The target is the NIF system FeS cluster assembly NifU C-terminal domain-containing protein from Eubacteriales.

Target sequence: MTEELRKIEAVLDEKVRPALRAHGGEIEIDRLEDGVLYVKLLGQCAGCPSADLTNETIVEAELVKALPELVRRAAVVQTVSDELWEQAKKLLREHHL

Starting antibody Fv, numbered sequentially along each chain: VH: EVKLVESGGGLVKPGGSLKLSCAASGFIFGDYDMSWVRQTADKRLEWVASIFGLVNIEYSGSVKGRFTISRDIARNILYLQMSSLRSEDTAMYYCARGDIEPRSLDYWGQGTLVTVSA VL: DVVVTQTPLSLPVSLGDQASISCRSSQSIVSSNGNTFLEWYLQKPGQSPKLLIYKVSNRFSGVPDRFSGSGSGTDFTLKISRVEAEDLGVYYCFQEYKNPYTFGGGTKLEIK

This is the structural model for those sequences.
């Protein structure tokens, strides 16, 4: 684990994981690449587009606030095809779900 | 497919305010970075402001404190609220979509003209 | 600020000629991963800019293979192997690494 990833893990432990665990969720770092933090959202409602969008927003906001020199944005890594996931997220946003 | 349409440009006096809109379609708005880029009469391009991801906002130094970038995710609309306008803000304002991997401004709108003149 | 300087400002060519446009950054735009966020755009008369090349040398979808980008560090080049009439316009390089993200001053490609 690089020093950069250790700093990110510390922020996740302090600012993000308590809120996720309160709703049965969990987060793993997939990778950090050129300021993009790729994460996997796990546990209850994992893979649910509305829950994942909310959690992605929290992760991004906390990491950008705490580590602006390391993290520019977050992105959720999916196990379904990216095309299918994009279609599902589009439908939820268009119908306010 | 991907379509960006700017609106809200016009003539405004120095010190005035104007709100630009960019209607987006053909993609999931929150999954891309969004930017405003302006072009002055001498054809120079200047990056103005961006939203990276969902919440991370950056401004060029020339507009910081005067302009506010925002968006309505439900309606797929990007905004640029401009205040304390100056003559050097006169430009064609483009909105552009930013892909994150690869990083690029891969689609641009047609632009909306802002003229700041006494 | 990263200053990006393009040369030449105007480039008159005949159809079928090779064209070469230079872009130089005042400091390195290479990330710790070795990625270089240098892009090329074409603005045809009356149109908005369009992406040609990203990350120095990768052609965007639909861009003809007569366009090629190269370079490293602070020195970058866009080449057009055989200029066609539709290539007319202003070419811009753009660094998207460090705020403020900056465009070159443009190179007007003109057909003689």
């Amino acid at each position: 684990m690089t020093e950069e990833l250790r700093k990110i893990e510390a922020v996740l432990d302090e600012k993000v994981r308590p809120a996720l665990r309160a709703h049965g969720g969990e987060i793993e770092i997939d990778r950090l690449e050129d300021g993009v933090l790729y994460v996997k959202l796990l546990g209850q409602c994992a893979g649910c587009p509305s829950a994942d969008l909310t959690n992605e927003t929290i992760v991004e906001a906390e990491l950008v606030k705490a580590l602006p020199e390391l993290v520019r944005r977050a992105a959720v890594v999916q196990t379904v095809s990216d095309e299918l996931w994009e279609q599902a997220k589009k439908l939820l946003r268009e119908h306010h779900l | 497919e991907v379509k960006l349409v700017e609106s809200g440009g016009g003539l405004v006096k120095p010190g005035g305010s104007l709100k630009l809109s960019c209607a987006a379609s053909g993609f999931i708005f929150g999954d891309y970075d969004m930017s405003w880029v302006r072009q002055t009469a001498d054809k120079r391009l200047e990056w103005v402001a961006s939203i990276f991801g969902l919440v991370n906002i950056e401004y060029s130094g020339s507009v910081k404190g005067r302009f506010t970038i925002s968006r309505d995710i439900a309606r797929n609309i990007l905004y640029l609220q401009m205040s304390s306008l100056r003559s050097e803000d006169t430009a064609m304002y483009y909105c552009a979509r930013g892909d994150i991997e690869p990083r690029s401004l891969d689609y641009w709108g047609q632009g909306t003209l802002v003229t700041v003149s006494a | 600020d990263v200053v990006v300087t393009q040369t030449p400002l105007s480039l008159p060519v005949s159809l079928g000629d090779q064209a070469s446009i230079s872009c130089r950054s005042s400091q390195s735009i290479v990330s710790s991963n070795g990625n270089t966020f240098l892009e090329w755009y074409l603005q045809k008369p009356g149109q908005s800019p369009k992406l040609l090349i990203y990350k120095v040398s990768n052609r965007f979808s639909g861009v003809p293979d007569r366009f090629s980008g190269s370079g490293s560090g602070t020195d970058f080049t866009l080449k057009i192997s055989r200029v066609e009439a539709e290539d007319l316009g202003v070419y811009y390089c753009f660094q998207e690494y460090k705020n403020p993200y900056t465009f070159g001053g443009g190179t007007k490609l003109e057909i003689k």

All structures and binding effects described here are computed predictions, not measurements.

## Design 1

What happens with aspartate in place of heavy-chain Phe29 (CDR-H1) and tyrosine in place of heavy-chain Phe52 (CDR-H2)?

Result: The design scores far below the starting antibody, with no reliable placement on the target. Phe52 originally rests against target Arg72. Phe29 has no consistent target contact, but a charge there might disturb its loop.

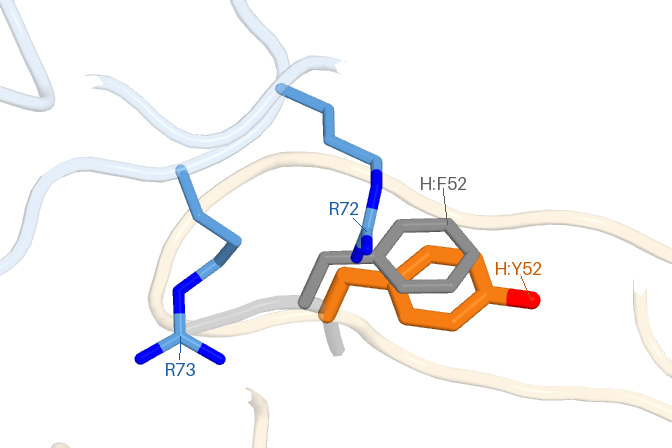
Heavy-chain Phe52 to tyrosine near target Arg72 and Arg73, with old side chains gray, new ones orange and target residues blue. These views use one predicted model apiece and draw its polar contacts as dashes; the discussion ignores those that don't recur across predictions.

## Design 2

How does the heavy chain take tryptophan in place of Phe29, leucine in place of Asn56 (CDR-H2) and threonine in place of Ile100 (CDR-H3)?

Result: The modelled interface deteriorates sharply, leaving the binding position uncertain. Asn56 normally touches target Val64 and hydrogen-bonds to the Arg72 backbone, which leucine's side chain cannot do. Threonine also offers less greasy surface than Ile100 lays against target Arg73.

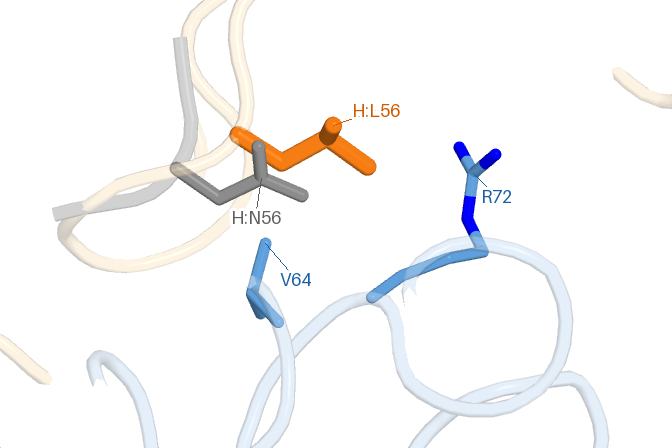
Heavy-chain Asn56 to leucine, with target Val64 and Arg72.

## Design 3

What about asparagine in place of heavy-chain Asp31 (CDR-H1) and isoleucine in place of light-chain Pro100 (CDR-L3)?

Result: This is expected to be a stronger binder and becomes the current lead. Asp31 forms salt bridges with target Lys89 and Arg93 but sits near the like-charged Glu86. Neutral Asn31 trades all this for a hydrogen bond from its backbone to target Arg73.

Light-chain position 100 makes no consistent contact either way. Elsewhere, light-chain Asn99 gains a hydrogen bond to target Arg72, while heavy-chain Ile100 and Arg103 settle against target Val36 and Asp34. Either mutation could be responsible.

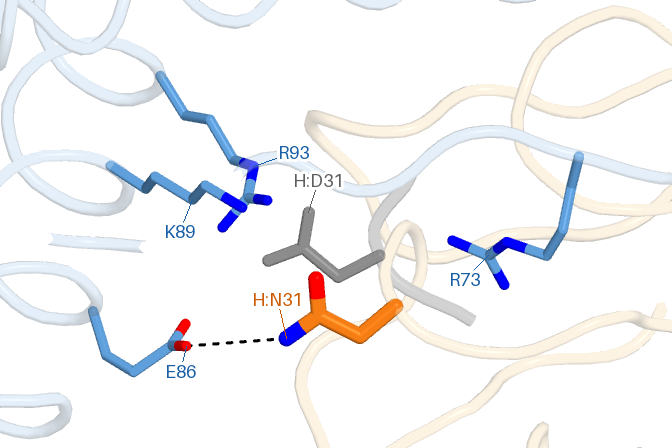
Heavy-chain Asp31 to asparagine, with target Arg73, Glu86, Lys89 and Arg93.

## Design 4

What follows from leucine in place of heavy-chain Gly53 (CDR-H2) and lysine in place of heavy-chain Ile100?

Result: The pair scores far below the current lead and cannot be placed with confidence. Gly53 skims target Glu60 and Arg73, perhaps leaving little room for leucine. Ile100 lies against target Val36 and Arg73, where lysine may meet charge repulsion.

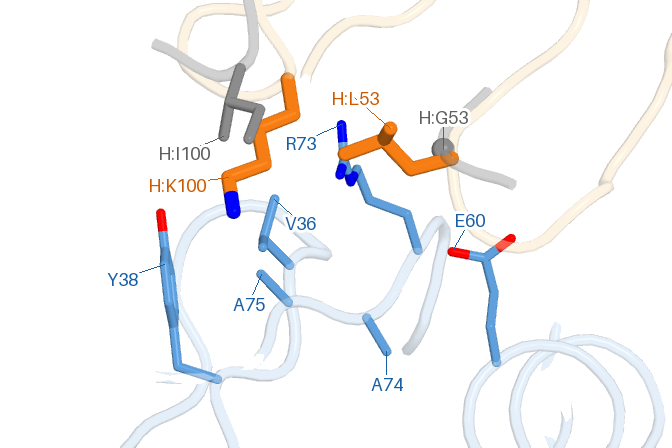
Heavy-chain Gly53 to leucine and Ile100 to lysine, overlaid on the earlier pose near target Val36, Glu60 and Arg73.

## Design 5

How do lysine in place of heavy-chain Asp33 (CDR-H1) and tyrosine in place of heavy-chain Val55 (CDR-H2) fare?

Result: A much weaker binder is expected, with no dependable pose. Asp33 forms salt bridges with target Arg72 and Arg73, so reversing its charge is probably costly. Tyrosine may also crowd target Glu60 and Ala61, where Val55 nestles.

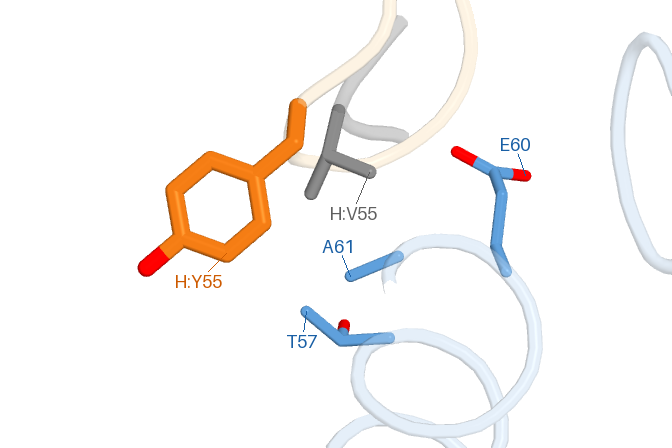
Heavy-chain Val55 to tyrosine, overlaid on the earlier pose beside target Thr57, Glu60 and Ala61.

## Design 6

What if tyrosine in place of heavy-chain Phe52 comes with arginine in place of heavy-chain Asn56 and tryptophan in place of light-chain Tyr101 (CDR-L3)?

Result: The modelled interface deteriorates greatly, and the geometry becomes uncertain. All three original residues contact target Arg72, Asn56 and Tyr101 through hydrogen bonds. Added bulk and positive charge may suit that site poorly.

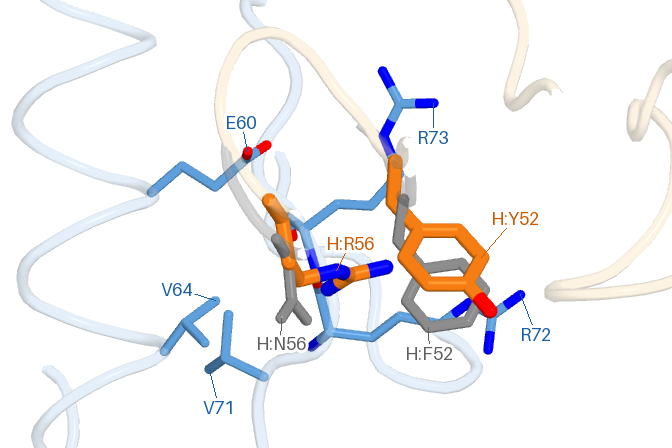
Heavy-chain Asn56 to arginine and Phe52 to tyrosine, overlaid on the earlier pose near target Val64, Arg72 and Arg73.

## Design 7

What comes of serine in place of heavy-chain Asp33, leucine in place of heavy-chain Arg103 (CDR-H3) and valine in place of light-chain Ser32 (CDR-L1)?

Result: This scores far below the current lead, without a trustworthy pose. Serine cannot make Asp33's salt bridges, and leucine lacks the donors with which Arg103 hydrogen-bonds to the target's Asp34 backbone. Ser32 only grazes target Glu4, so it seems less likely to matter.

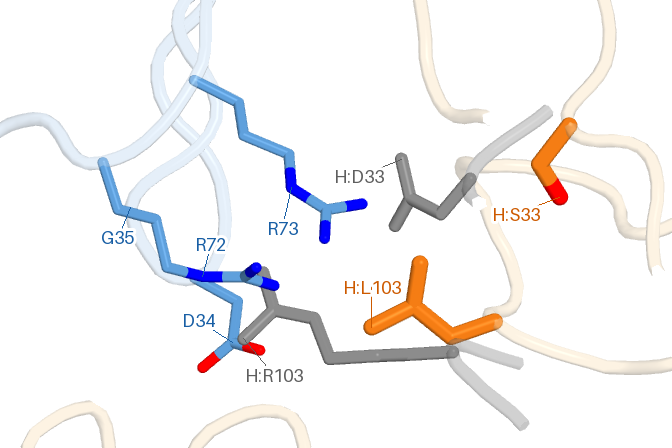
Heavy-chain Arg103 to leucine and Asp33 to serine, with target Asp34, Arg72 and Arg73.

## Design 8

What about methionine in place of heavy-chain Val55, alanine in place of light-chain Asn33 (CDR-L1) and methionine in place of light-chain Tyr101?

Result: The design is expected to be a far weaker binder, and its placement is unresolved. Longer methionine may upset Val55's fit and its backbone hydrogen bond to target Glu60. Tyr101's hydrogen-bonding hydroxyl also goes, while Asn33 has only glancing contacts to lose.

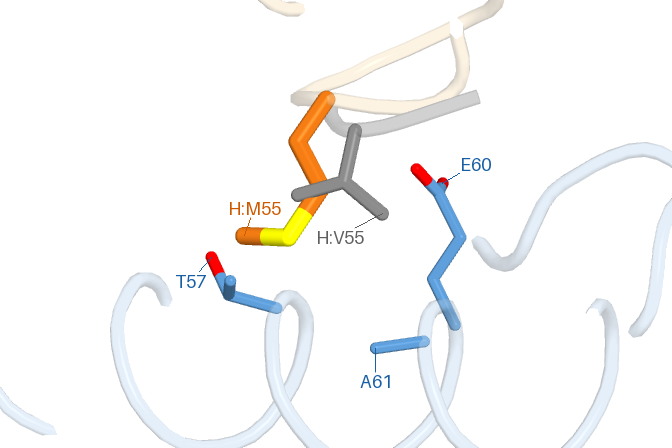
Heavy-chain Val55 to methionine, overlaid on the earlier pose beside target Thr57, Glu60 and Ala61.

## Design 9

What happens with lysine in place of heavy-chain Arg103, arginine in place of light-chain Asn33 and glutamate in place of light-chain Tyr101?

Result: The modelled interface deteriorates severely, and no credible pose emerges. Lysine keeps Arg103's charge but may not reproduce its hydrogen bond at target Asp34. The other mutations put opposite charges near target Glu4 and Arg72, so the earlier contacts explain little.

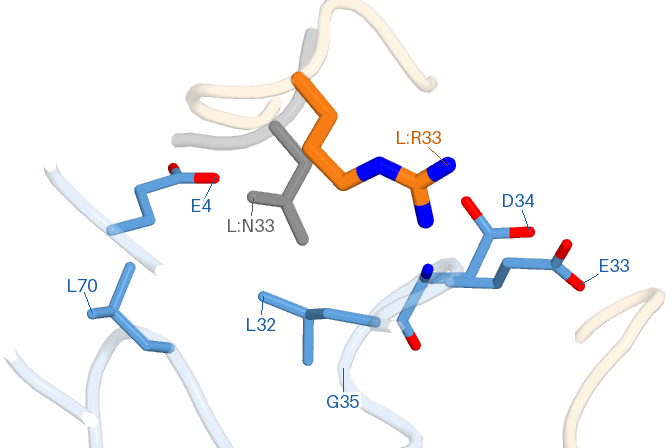
Light-chain Asn33 to arginine, overlaid on the earlier pose near target Glu4, Asp34 and Gly35.

## Design 10

How does tyrosine in place of heavy-chain Phe52 fare alongside histidine in place of light-chain Asn35 (CDR-L1)?

Result: It scores below the current lead. Tyr52 still rests on target Arg72, and His35, like Asn35, touches and hydrogen-bonds to target Asp34. These unchanged contacts do not explain the drop.

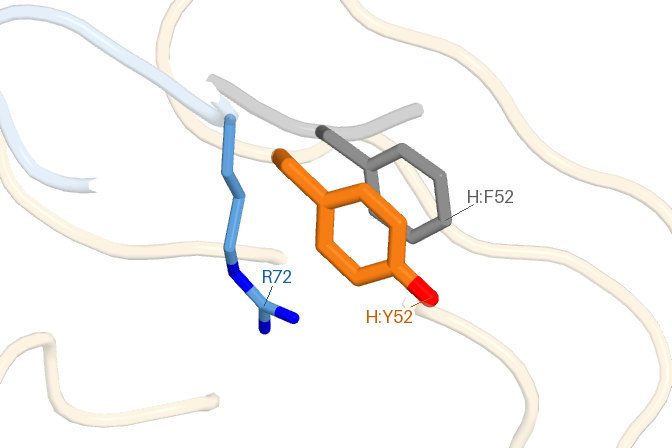
Heavy-chain Phe52 to tyrosine, with target Arg72.

## Design 11

What about phenylalanine in place of heavy-chain Gly30 and serine in place of heavy-chain Tyr32, both in CDR-H1, plus phenylalanine in place of light-chain Tyr101?

Result: A much weaker binder is predicted, with its position in doubt. Gly30 and Tyr32 only brush target Arg73, but moving a ring between them could reshape the loop. Phe101 also lacks the hydroxyl that reaches target Arg72.

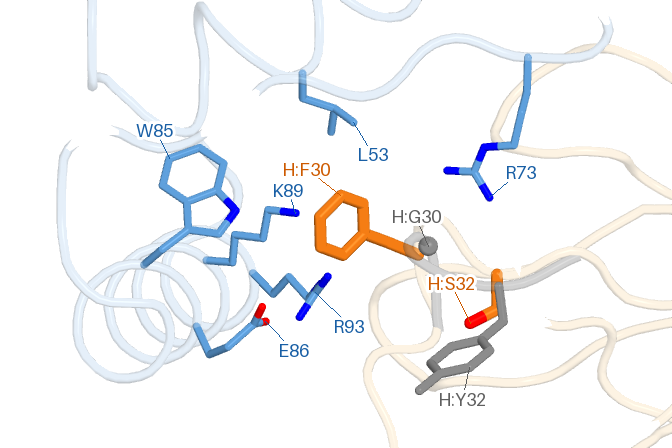
Heavy-chain Gly30 to phenylalanine and Tyr32 to serine, overlaid on the earlier pose near target Leu53, Arg73 and Trp85.

## Design 12

What follows from glutamate in place of heavy-chain Tyr32, threonine in place of light-chain Lys55 (CDR-L2) and glutamine in place of light-chain Asn99 (CDR-L3)?

Result: The combination scores far below the current lead and has no convincing pose. Tyr32 and Lys55 merely skim target Arg73 and Asp34, respectively. Longer glutamine might misalign Asn99's hydrogen bond to target Arg72, though the cause is unclear.

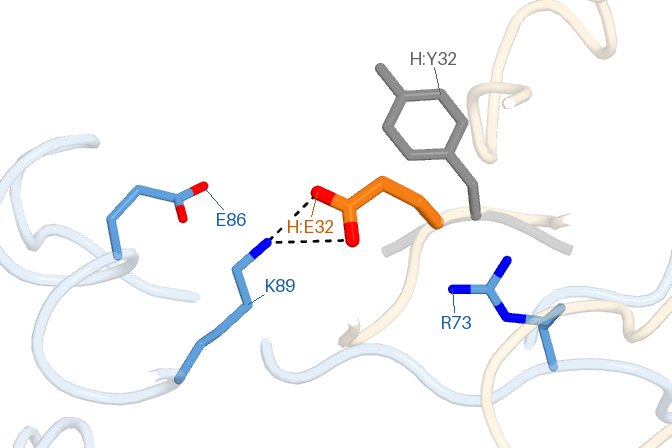
Heavy-chain Tyr32 to glutamate, with target Arg73, Glu86 and Lys89.

## Design 13

How do aspartate in place of heavy-chain Pro102 (CDR-H3) and lysine in place of light-chain Asn33 fare?

Result: The modelled interface improves greatly, making this the current lead. Where Asn33 grazes target Glu4, Asp34 and Gly35, Lys33 forms a salt bridge with Glu4 and lies against Asp34. Lysine plausibly suits this acidic patch, although arginine did not rescue design 9. Position 102 has no consistent contact before or after, but could help through loop shape.

The backbone hydrogen bond to target Arg73 shifts from heavy-chain Asn31 to Gly30. At target Asp34, light-chain Ser31 gains a hydrogen bond and heavy-chain Arg103 loses some close contact.

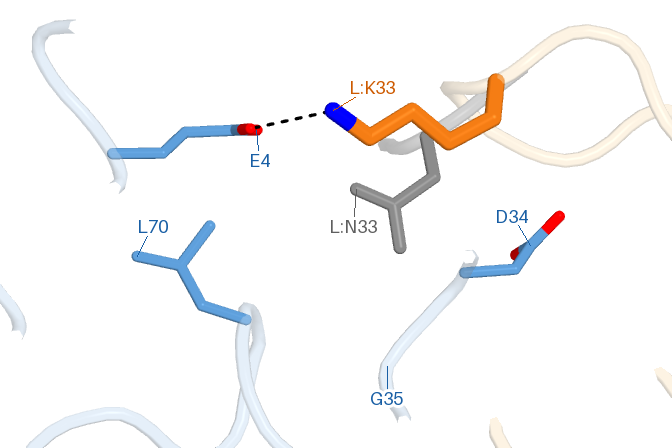
Light-chain Asn33 to lysine, with target Glu4, Asp34 and Gly35.

## Design 14

What happens with lysine in place of heavy-chain Gly30, glutamine in place of heavy-chain Gly98 (CDR-H3) and serine in place of light-chain Tyr101?

Result: This is expected to be a stronger binder and takes over as the current lead. Lys30 keeps glycine's backbone hydrogen bond to target Arg73, adds a salt bridge with Glu56 and leans on Trp85. Its flexible stem and charged tip may suit this mixed surface, though its contribution is not isolated.

Gln98 newly brushes target Arg72, and heavy-chain framework Ile73 meets target Leu53. Ser101 gives up tyrosine's hydrogen bond to Arg72, so that bond appears dispensable here.

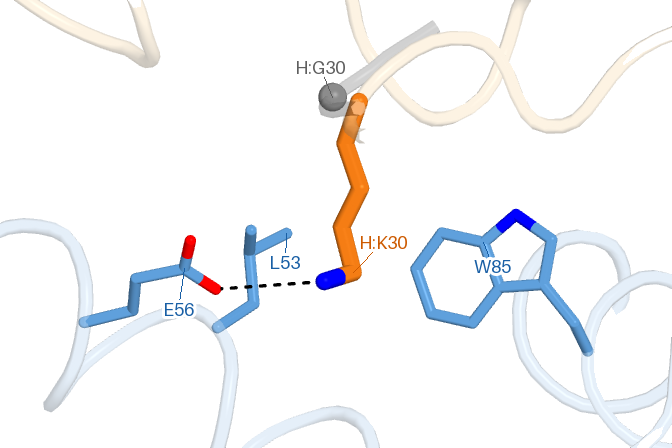
Heavy-chain Gly30 to lysine, with target Leu53, Glu56 and Trp85.

## Design 15

What about proline in place of heavy-chain Phe52, arginine in place of heavy-chain Asn56 and arginine in place of light-chain Ser31 (CDR-L1)?

Result: The design scores far below the current lead. Pro52 retains little of the ring's contact with target Arg72. Arg56 keeps the hydrogen bond to that residue's backbone but leaves target Val64, and Arg31 swaps Ser31's faint contact with target Asp34 for a like charge near Arg72.

Despite small gains elsewhere, heavy-chain Asp33 loses its Arg72 salt bridge and heavy-chain Arg103 its hydrogen bond to target Asp34. Crowding Arg72 with positive charge is a plausible cause.

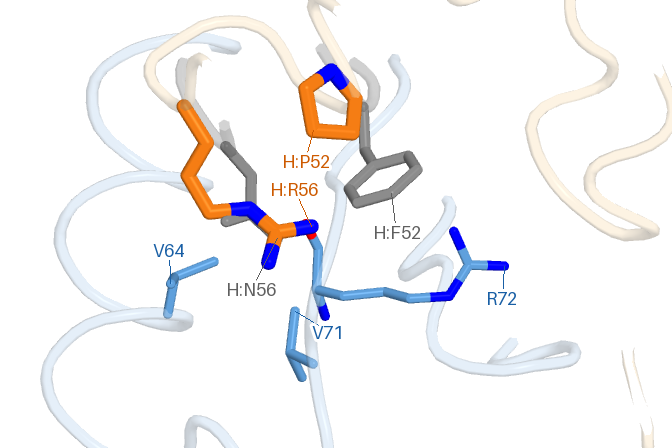
Heavy-chain Asn56 to arginine and Phe52 to proline, with target Val64, Val71 and Arg72.

## Design 16

What comes of serine in place of heavy-chain Asp33, valine in place of light-chain Lys33 and tyrosine in place of light-chain Phe37 (CDR-L1)?

Result: The modelled interface deteriorates sharply, with no reliable pose. Serine and valine cannot form the salt bridges to target Arg72, Arg73 and Glu4, probably the main cost. Tyrosine also adds a hydroxyl where Phe37 meets target Asp34.

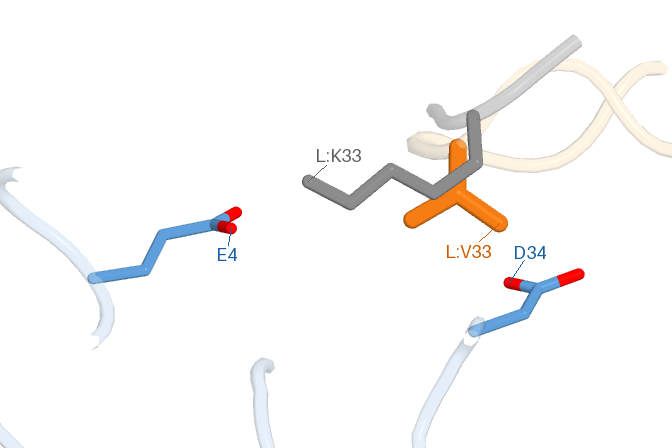
Light-chain Lys33 to valine, overlaid on the earlier pose beside target Glu4 and Asp34.

## What the predictions favor

Design 14 is the best overall, scoring far above the start with a confidently modelled interface. It carries heavy-chain Lys30, Asn31, Gln98 and Asp102, and light-chain Lys33, Ile100 and Ser101.

Its sequence: VH: EVKLVESGGGLVKPGGSLKLSCAASGFIFKNYDMSWVRQTADKRLEWVASIFGLVNIEYSGSVKGRFTISRDIARNILYLQMSSLRSEDTAMYYCARQDIEDRSLDYWGQGTLVTVSA VL: DVVVTQTPLSLPVSLGDQASISCRSSQSIVSSKGNTFLEWYLQKPGQSPKLLIYKVSNRFSGVPDRFSGSGSGTDFTLKISRVEAEDLGVYYCFQEYKNISTFGGGTKLEIK

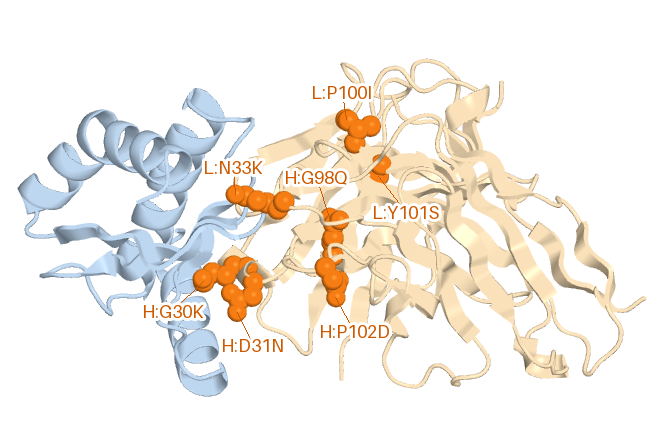
The final complex, with the target pale blue, the binder pale orange and side chains that differ from the start as orange spheres.

Because mutations always came in groups, preferences at single positions are inferences. Around target Arg72 and Arg73, the predictions favor an acid at heavy-chain 33, phenylalanine at heavy-chain 52, asparagine at heavy-chain 56 and hydrophobic isoleucine at heavy-chain 100. Light-chain Glu96 and Asn99 add a salt bridge and a hydrogen bond to Arg72.

Along the target helix from Leu53 to Val64, they favor compact heavy-chain Gly53, Leu54 and Val55, with lysine at heavy-chain 30 reaching Glu56. The target's acidic Glu4 and Asp34 suit light-chain Lys33, supported by light-chain Asn35 and Phe37 and heavy-chain Arg103.

The predictions argue against removing the heavy-chain Asp33 charge, enlarging heavy-chain Gly53 or Val55, replacing heavy-chain Arg103, and adding further positive charge around the target's two central arginines.